Target, arylamine N-acetyltransferase 1 from Gallaecimonas: MLTKTQLQQYLDRLELDRPASLPQLHLAHLRHLPFENLDITFKRPIVLGHDPILGKLLNEQRGGFCYELNYGFYCLLRTLGFEVALIQARVFDGEGKPGPDFDHMLLKVEHAGQRWLADVGFGDSFQEPLALIEGEQREMGGRFLLSRQQEHWLMQRDDKAALLIDPRPRDLAEFTQMAAWHQGPSSHFTRKAICSMATASGRISLSDNQLLVTHQGERSTLAVRDEGHYRQLLAKHFQVQLPFADVAGWLAKWQ

Starting nanobody (VHH): QVQLQESGGGLVQAGGSLRLSCAVSGITISTNWMYWYRQAPGKQRELVAIIPKYVPPSYADSAKGRFTISRDNTKNTVYLQMDNLKPEDTAVYYCNAFKNGVEYWGQGTQVTVSS

The predicted pose of the binder on its target:
């Protein structure tokens, strides 16, 4: 549960007034709190806990990776009176093989007499809640096909397996081991600095020394010149500041 | 350009019925979440009914069993059928849509339920 102050801080970050619908909250979250792994990149450990996560999202004006973003959203939705659970999913790789349990966190929401999937932490995926029903649903993020797989749900996006979802409610602590793995040397998150966010016309991502912009289906890149430019782009496009990070040392690795 | 225009409000006796209409242009109602809200004098605006994409409609507790939201895709119009009206249903009723990051509201229609 959020305090009254935390709730107001959260809604301010989302640029929303009350009342706000579930689709409004979902899309606003994707457009105002970026996916970013910068703590991992700049060697600040990520601790999965109520206070560390909310302090980072609300007081430090940061984004986070999937566990942090979806836990924050879980707290917001619970405080607003939604019935919501943390759930886990396995993420499919480019060869159609699912990864491990707890690889991803998302939300199951009881709303409008129906169960919904919500996910503000995957990055580029569904932008409106998906009804947890079999069949195809279309929205701004693509075509999504949900099907039952025994006790799980398979989500396909544009005809490719994306998530294998276990709808059983989970506790935050159950994600700790996989979150630690994602901070370790075998994870791609330790090899690449990324900050990414949905926009009204597509997506904007700061990936190492490149700014990547998708605008109405067209992709472009802009090279990051130096540390000042990197910090300017973080502040301008993502409202993120990193006062203690060695950005110059990181950027030199890509020269 | 998206426009929402409510109609069908008025004065009605307790126990009576009204049907509100929301004529929509600029978006297709069959593929969007559509809502009815209301705001009584001196109170915050509150959700009354939702008709989401792909699933049946849902209602606030105060509206369950008495109100029915529906849509007519050929007229691109959303309805709120209100039965067994009570004085506490007195409010301005608003139609609402959310599309592509933008929220659209109608001007509202007054419903007054006398005892």

The site combined a helix carrying target Pro23, Gln24 and Leu27, the adjacent loop residue Ser21, and strands and loops around Trp116, Glu128 and Arg138. In the starting design, binder Trp33, Pro52 and Val55 gathered around target Trp116, binder Lys53 formed a salt bridge with target Glu128, and binder Phe98 lay against the helix. Numbering is sequential along each chain and follows no antibody scheme.

Every structure and every effect on binding described here was computed, not measured.

## Step 1: Phe98Pro

Phe98Pro, in CDR3, came out ahead of the starting design in the prediction and became the running best. The phenylalanine had covered target Pro23, Gln24 and Leu27, whereas the smaller proline sat against target Ser21 and Pro23. Binder Glu103 also gained hydrogen bonds to the backbone and side chain of target Ser21, along with packing against Gln24. Proline restricts its own backbone, so it may have shaped CDR3 in a way that brought Glu103 into play.

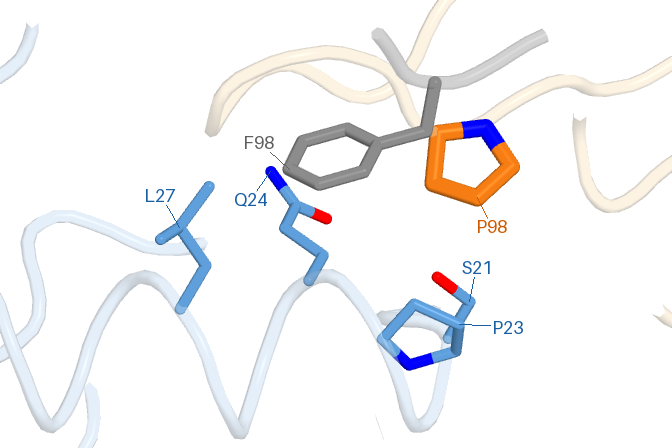
Phe98Pro, with the old side chain in gray, the new one in orange, and target Ser21, Pro23, Gln24 and Leu27 in blue. Here and below, any dashes link polar atoms that lie close in one sampled model; the text follows the consensus of the predictions, so the two can differ.

## Step 2: Tyr35Phe

The calculation strongly disfavored Tyr35Phe in CDR1, and the mutation was not kept. The tyrosine had rested against target Ser21; with phenylalanine, the nanobody could not be placed reliably. Only a hydroxyl had been removed, and the contacts did not explain so large an effect.

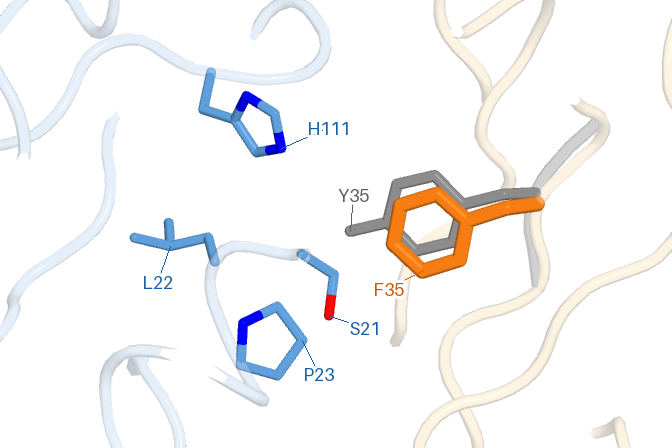
Tyr35Phe beside target Ser21, Leu22, Pro23 and His111.

## Step 3: Trp33Met

Trp33Met, also in CDR1, was predicted to impair binding severely, so tryptophan stayed. Its indole had touched target Pro23, His111 and Trp116, linking the helix to the strands. The methionine variant gave no dependable pose. A slim, flexible side chain probably could not replace a broad ring across those surfaces, despite being hydrophobic.

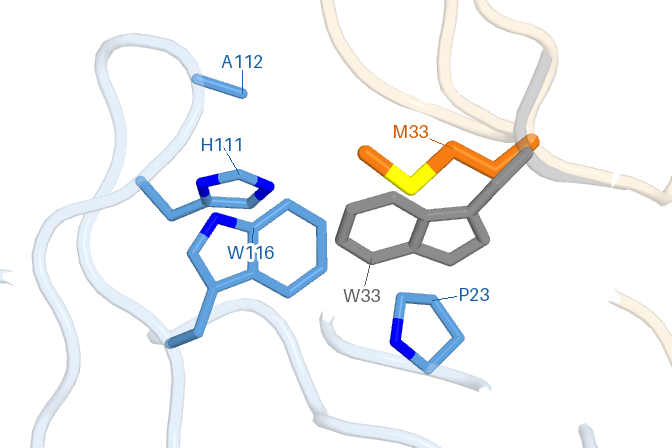
Trp33Met, laid onto the earlier design's pose, with target Pro23, His111, Ala112 and Trp116.

## Step 4: Ser58Gly

Predicted affinity was essentially unchanged by Ser58Gly in CDR2, and the running best retained serine. Serine had packed against target Ala112, while glycine only grazed Ala112 and Gln114. Binder Tyr35 gained contact with target Pro23 and a hydrogen bond to His111, and binder Trp33 exchanged target His111 for Pro129. Binder Lys53 and Tyr54 lost their hydrogen bonds to the backbone of target Arg138. These gains and losses may have cancelled.

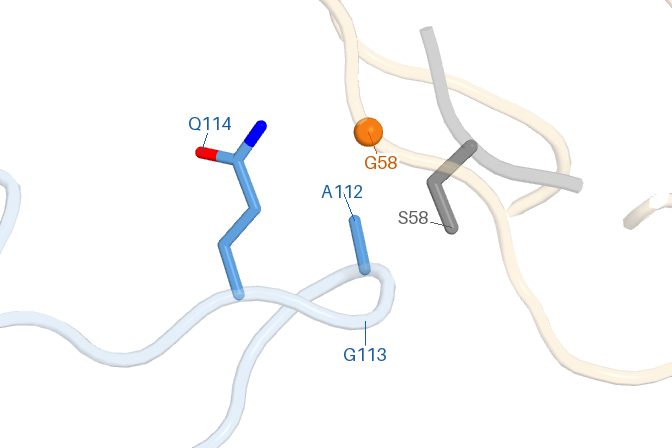
Ser58Gly next to target Ala112, Gly113 and Gln114.

## Step 5: Glu103Arg

Glu103Arg, in CDR3, came out far behind in the prediction and was dropped. Glutamate had hydrogen-bonded to target Ser21 and leaned on Gln24, but the arginine variant's placement was too uncertain to assign contacts. Arginine is longer and positively charged, and its side chain cannot accept hydrogen bonds; any of these could have made it a poor fit.

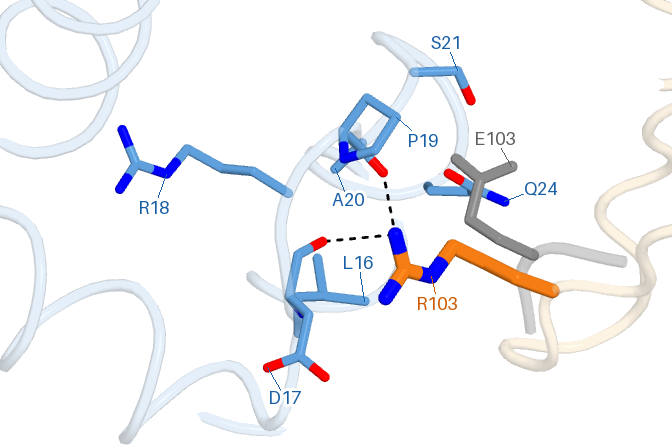
Glu103Arg with the target stretch from Leu16 to Ser21, plus Gln24.

## Step 6: Ile50Phe

Ile50Phe in CDR2 was predicted to be highly damaging, leaving the running best as it was. Isoleucine had contacted target Ala112, and no trustworthy complex emerged with phenylalanine. The larger, rigid ring may have needed more room than this target loop allowed.

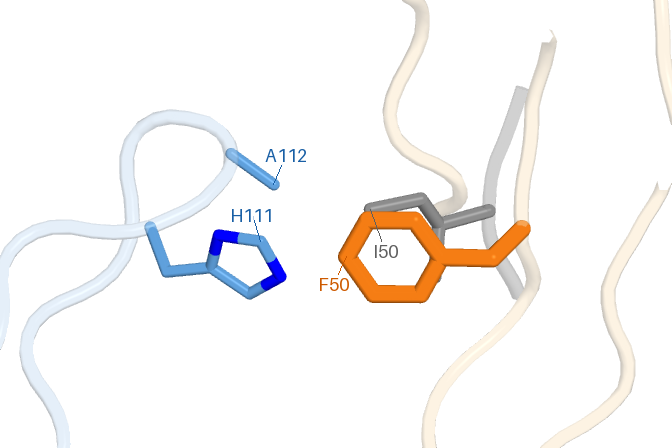
Ile50Phe near target His111 and Ala112.

## Step 7: Pro52Asn

The CDR2 mutation Pro52Asn was predicted to be tolerated, with no clear gain, and was not carried forward. Proline had packed against target Trp116, which asparagine scarcely reached. Binder Lys53 lost both its salt bridge to target Glu128 and its hydrogen bond to the Arg138 backbone. New contacts possibly compensated: binder Trp33 met target Pro129, while target His111 gained a hydrogen bond from binder Tyr35 and packing from binder Ile50.

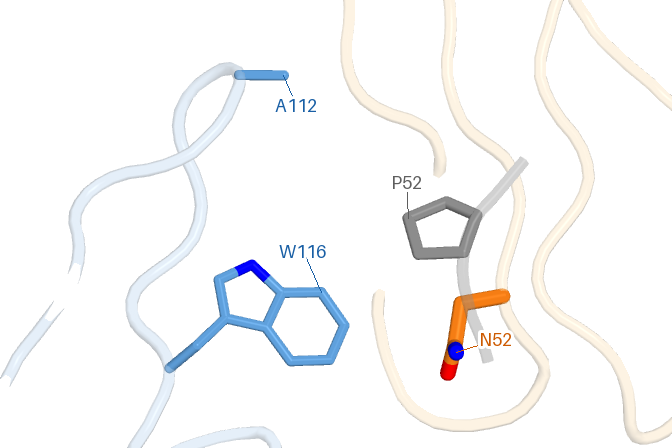
Pro52Asn alongside target Ala112 and Trp116.

## Step 8: Pro98Gly

With Pro98Gly in CDR3, predicted affinity was much lower, and proline was retained. Proline had lain against target Ser21 and Pro23, whereas the glycine variant had no well-defined binding pose. Glycine removes the side chain and frees the backbone, so the result was consistent with a need for some stiffness here.

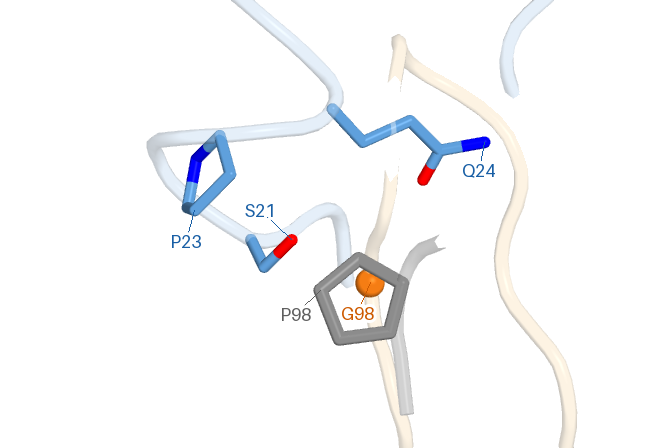
Pro98Gly, laid onto the earlier design's pose, with target Ser21, Pro23 and Gln24.

## Step 9: Glu103Asn

Glu103Asn was predicted to improve binding and joined Phe98Pro in the running best. This CDR3 position gave up its hydrogen bonds to target Ser21 and formed one to Gln24, against which it still packed. Binder Pro98 also lost its packing against target Ser21 and Pro23. A short, neutral amide may have suited target Gln24 better than either glutamate or arginine, since it can both donate and accept hydrogen bonds without burying a charge.

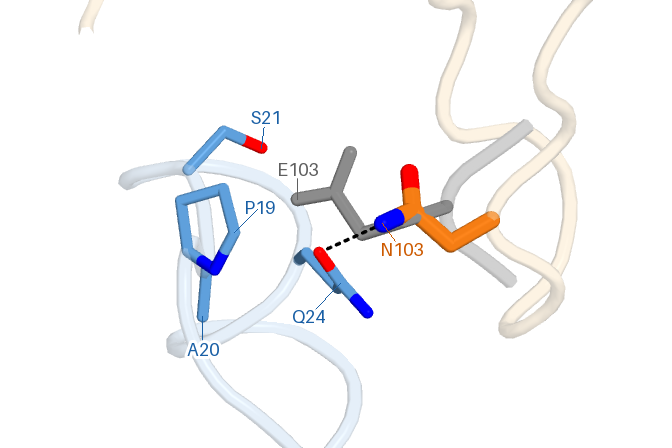
Glu103Asn with target Pro19, Ala20, Ser21 and Gln24.

## Step 10: Ile50Gln

Ile50Gln in CDR2 came out about level in the prediction, so isoleucine remained. Packing against target Ala112 gave way to a hydrogen bond with target His111, apparently an even trade. Taken with the phenylalanine result, this suggested that shape mattered more than polarity at binder position 50.

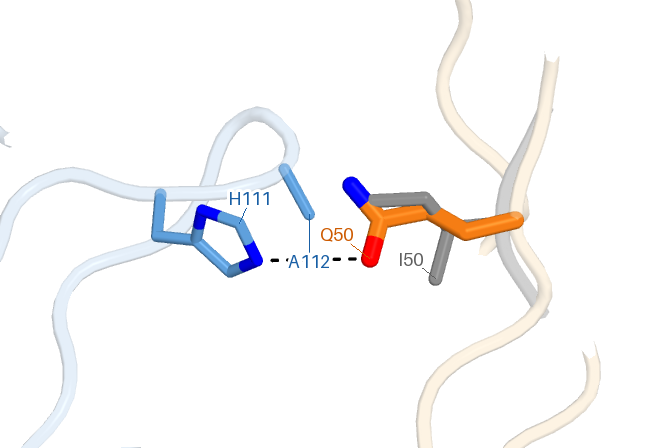
Ile50Gln beside target His111 and Ala112.

## Step 11: Gly101Thr

Gly101Thr, in CDR3, was disfavored by the calculation and set aside. Glycine had only brushed target Leu27 and Arg31. Threonine packed against target Leu27 and Ala28 and hydrogen-bonded through its backbone to Gln24, but the backbone of binder Asn100 lost its hydrogen bond to target Arg31. Making room for a side chain may have distorted the loop at a cost the new contacts did not repay.

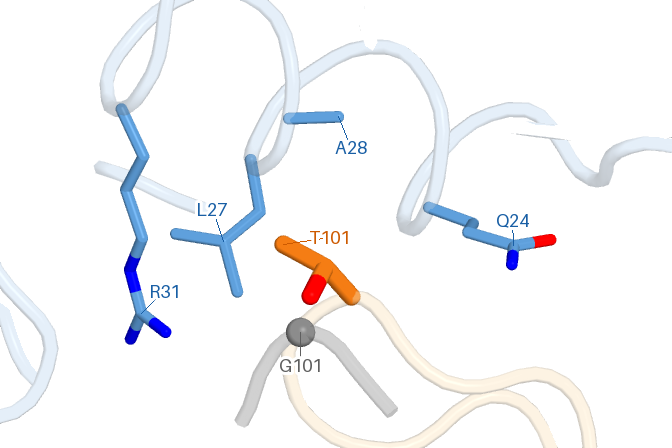
Gly101Thr with target Gln24, Leu27, Ala28 and Arg31.

## Step 12: Gly101Asp

Predicted affinity fell sharply with Gly101Asp, and the running best kept glycine. In place of glycine's light contact with target Leu27 and Arg31, there was no credible pose to inspect. The nearby arginine might have seemed a natural partner for aspartate, but both substitutions suggested that this part of CDR3 depended on glycine's small size or backbone freedom.

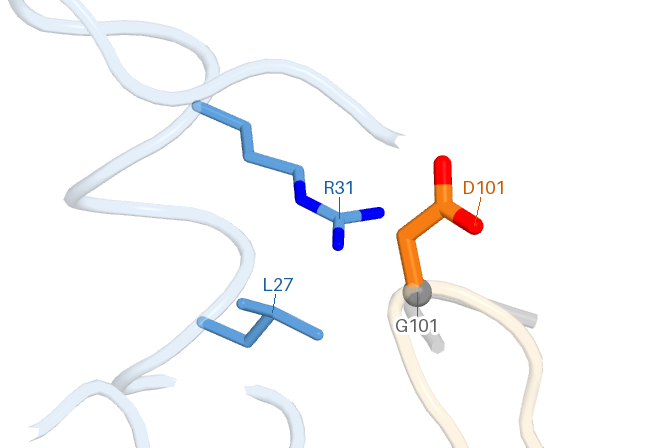
Gly101Asp near target Leu27 and Arg31.

## Step 13: Pro52Ser

Pro52Ser in CDR2 was predicted to impair binding greatly and was discarded. Serine kept only marginal contact with target Trp116, where proline had packed, and binder Trp33 gained contact with target Pro129. Asparagine had loosened the same Trp116 contact without penalty, although before Glu103Asn was adopted. Serine lacked the new contacts with target His111 seen then, which might account for part of the difference.

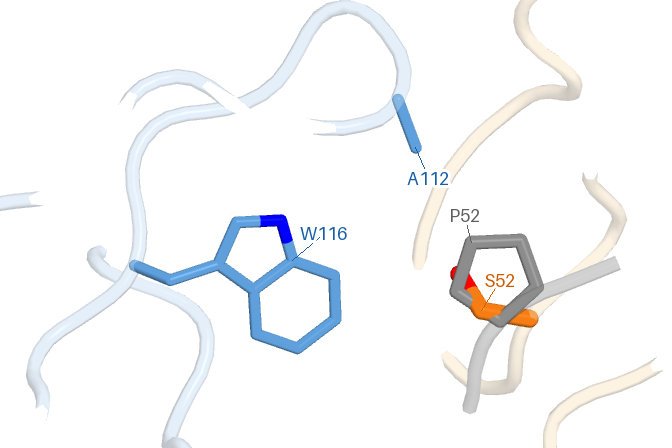
Pro52Ser next to target Ala112 and Trp116.

## Step 14: Tyr35Phe

Tyr35Phe, now made on the design carrying Asn103, was favored by the calculation and entered the running best. The CDR1 ring kept its contact with target Ser21 and added packing against Pro23, a plausible partner for a nonpolar ring. The same mutation had been strongly disfavored in step 2, and the two backgrounds differed only at binder position 103. Its predicted effect therefore depended on context, though the contacts did not show why.

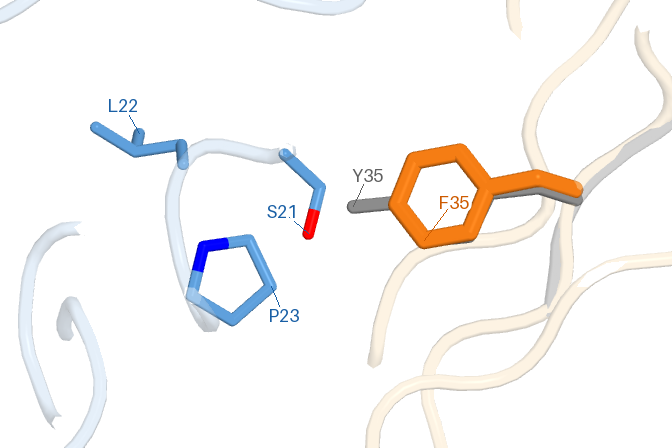
Tyr35Phe with target Ser21, Leu22 and Pro23.

## Step 15: Lys53Tyr

Lys53Tyr, in CDR2, came out behind in the prediction and was not adopted. Lysine had formed a salt bridge with target Glu128 and a hydrogen bond to the Arg138 backbone. Tyrosine instead hydrogen-bonded to target Glu128 and the Met140 backbone, and packed against Glu128 and Glu139.

The nanobody also shifted. Binder Trp33 and Tyr54 gained contacts with target Glu128, as did binder Ile50 with target Ala112, while binder Trp33, Tyr37 and Pro52 lost their packing against target His111, Pro19 and Trp116, respectively. Losing the charge pair and that packing probably outweighed the additions.

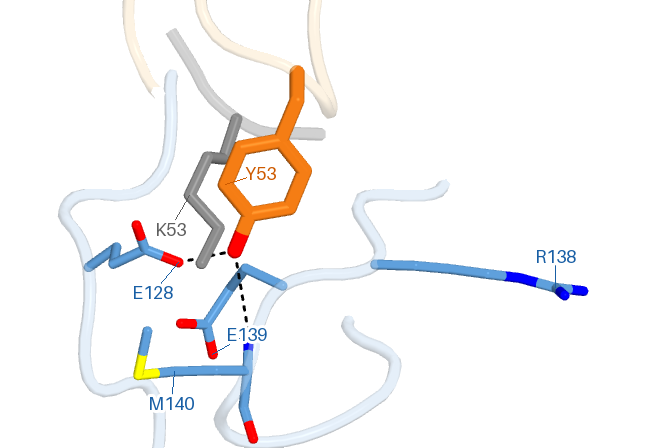
Lys53Tyr, with the old binder laid onto the new pose, beside target Glu128, Arg138, Glu139 and Met140.

## The final design

The overall best was the design from step 14, carrying Tyr35Phe, Phe98Pro and Glu103Asn. It came out far ahead of the starting nanobody in the prediction, with a confidently modelled interface.

Final sequence: QVQLQESGGGLVQAGGSLRLSCAVSGITISTNWMFWYRQAPGKQRELVAIIPKYVPPSYADSAKGRFTISRDNTKNTVYLQMDNLKPEDTAVYYCNAPKNGVNYWGQGTQVTVSS

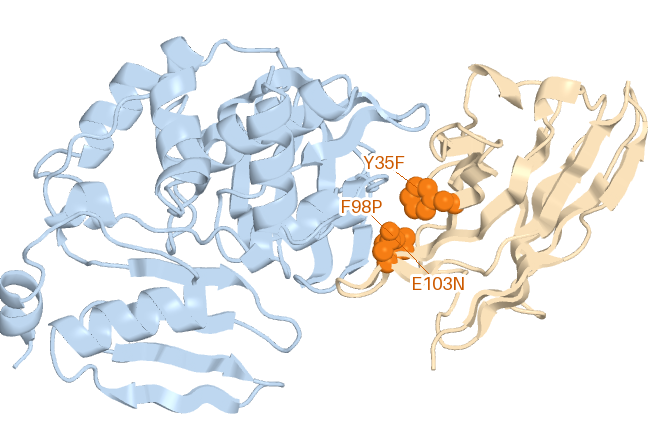
The whole final complex, with the target in pale blue, the binder in pale orange, and the side chains changed by Tyr35Phe, Phe98Pro and Glu103Asn as orange spheres.

## What the predictions favored at this site

The predictions favored a broad aromatic at binder position 33, spanning target Pro23, His111 and Trp116, with binder Pro52 and Val55 also packed against Trp116. Beside that patch, they preferred lysine to tyrosine at position 53, opposite target Glu128. Binder Tyr54 contacted target Gln137 and Arg138, and framework Tyr37, Arg45 and Trp105 lay against target Pro19, but these four residues, like Val55, were never varied.

Along the target helix, the favored CDR3 had proline at 98, glycine at 101 and a short neutral amide at 103 for target Gln24, with the unmutated Asn100 hydrogen-bonding to target Arg31. Phenylalanine at binder position 35 was predicted to be advantageous with Asn103 but highly damaging with Glu103. Glutamine at 50, asparagine at 52 and glycine at 58 were tolerated without benefit.

The calculations argued against methionine at binder position 33, a bulky ring at 50, serine at 52, glycine at 98, threonine or aspartate at 101, and arginine at 103. They favored keeping the packing around target Trp116 and a compact CDR3 over larger side chains that made new contacts at the expense of existing ones.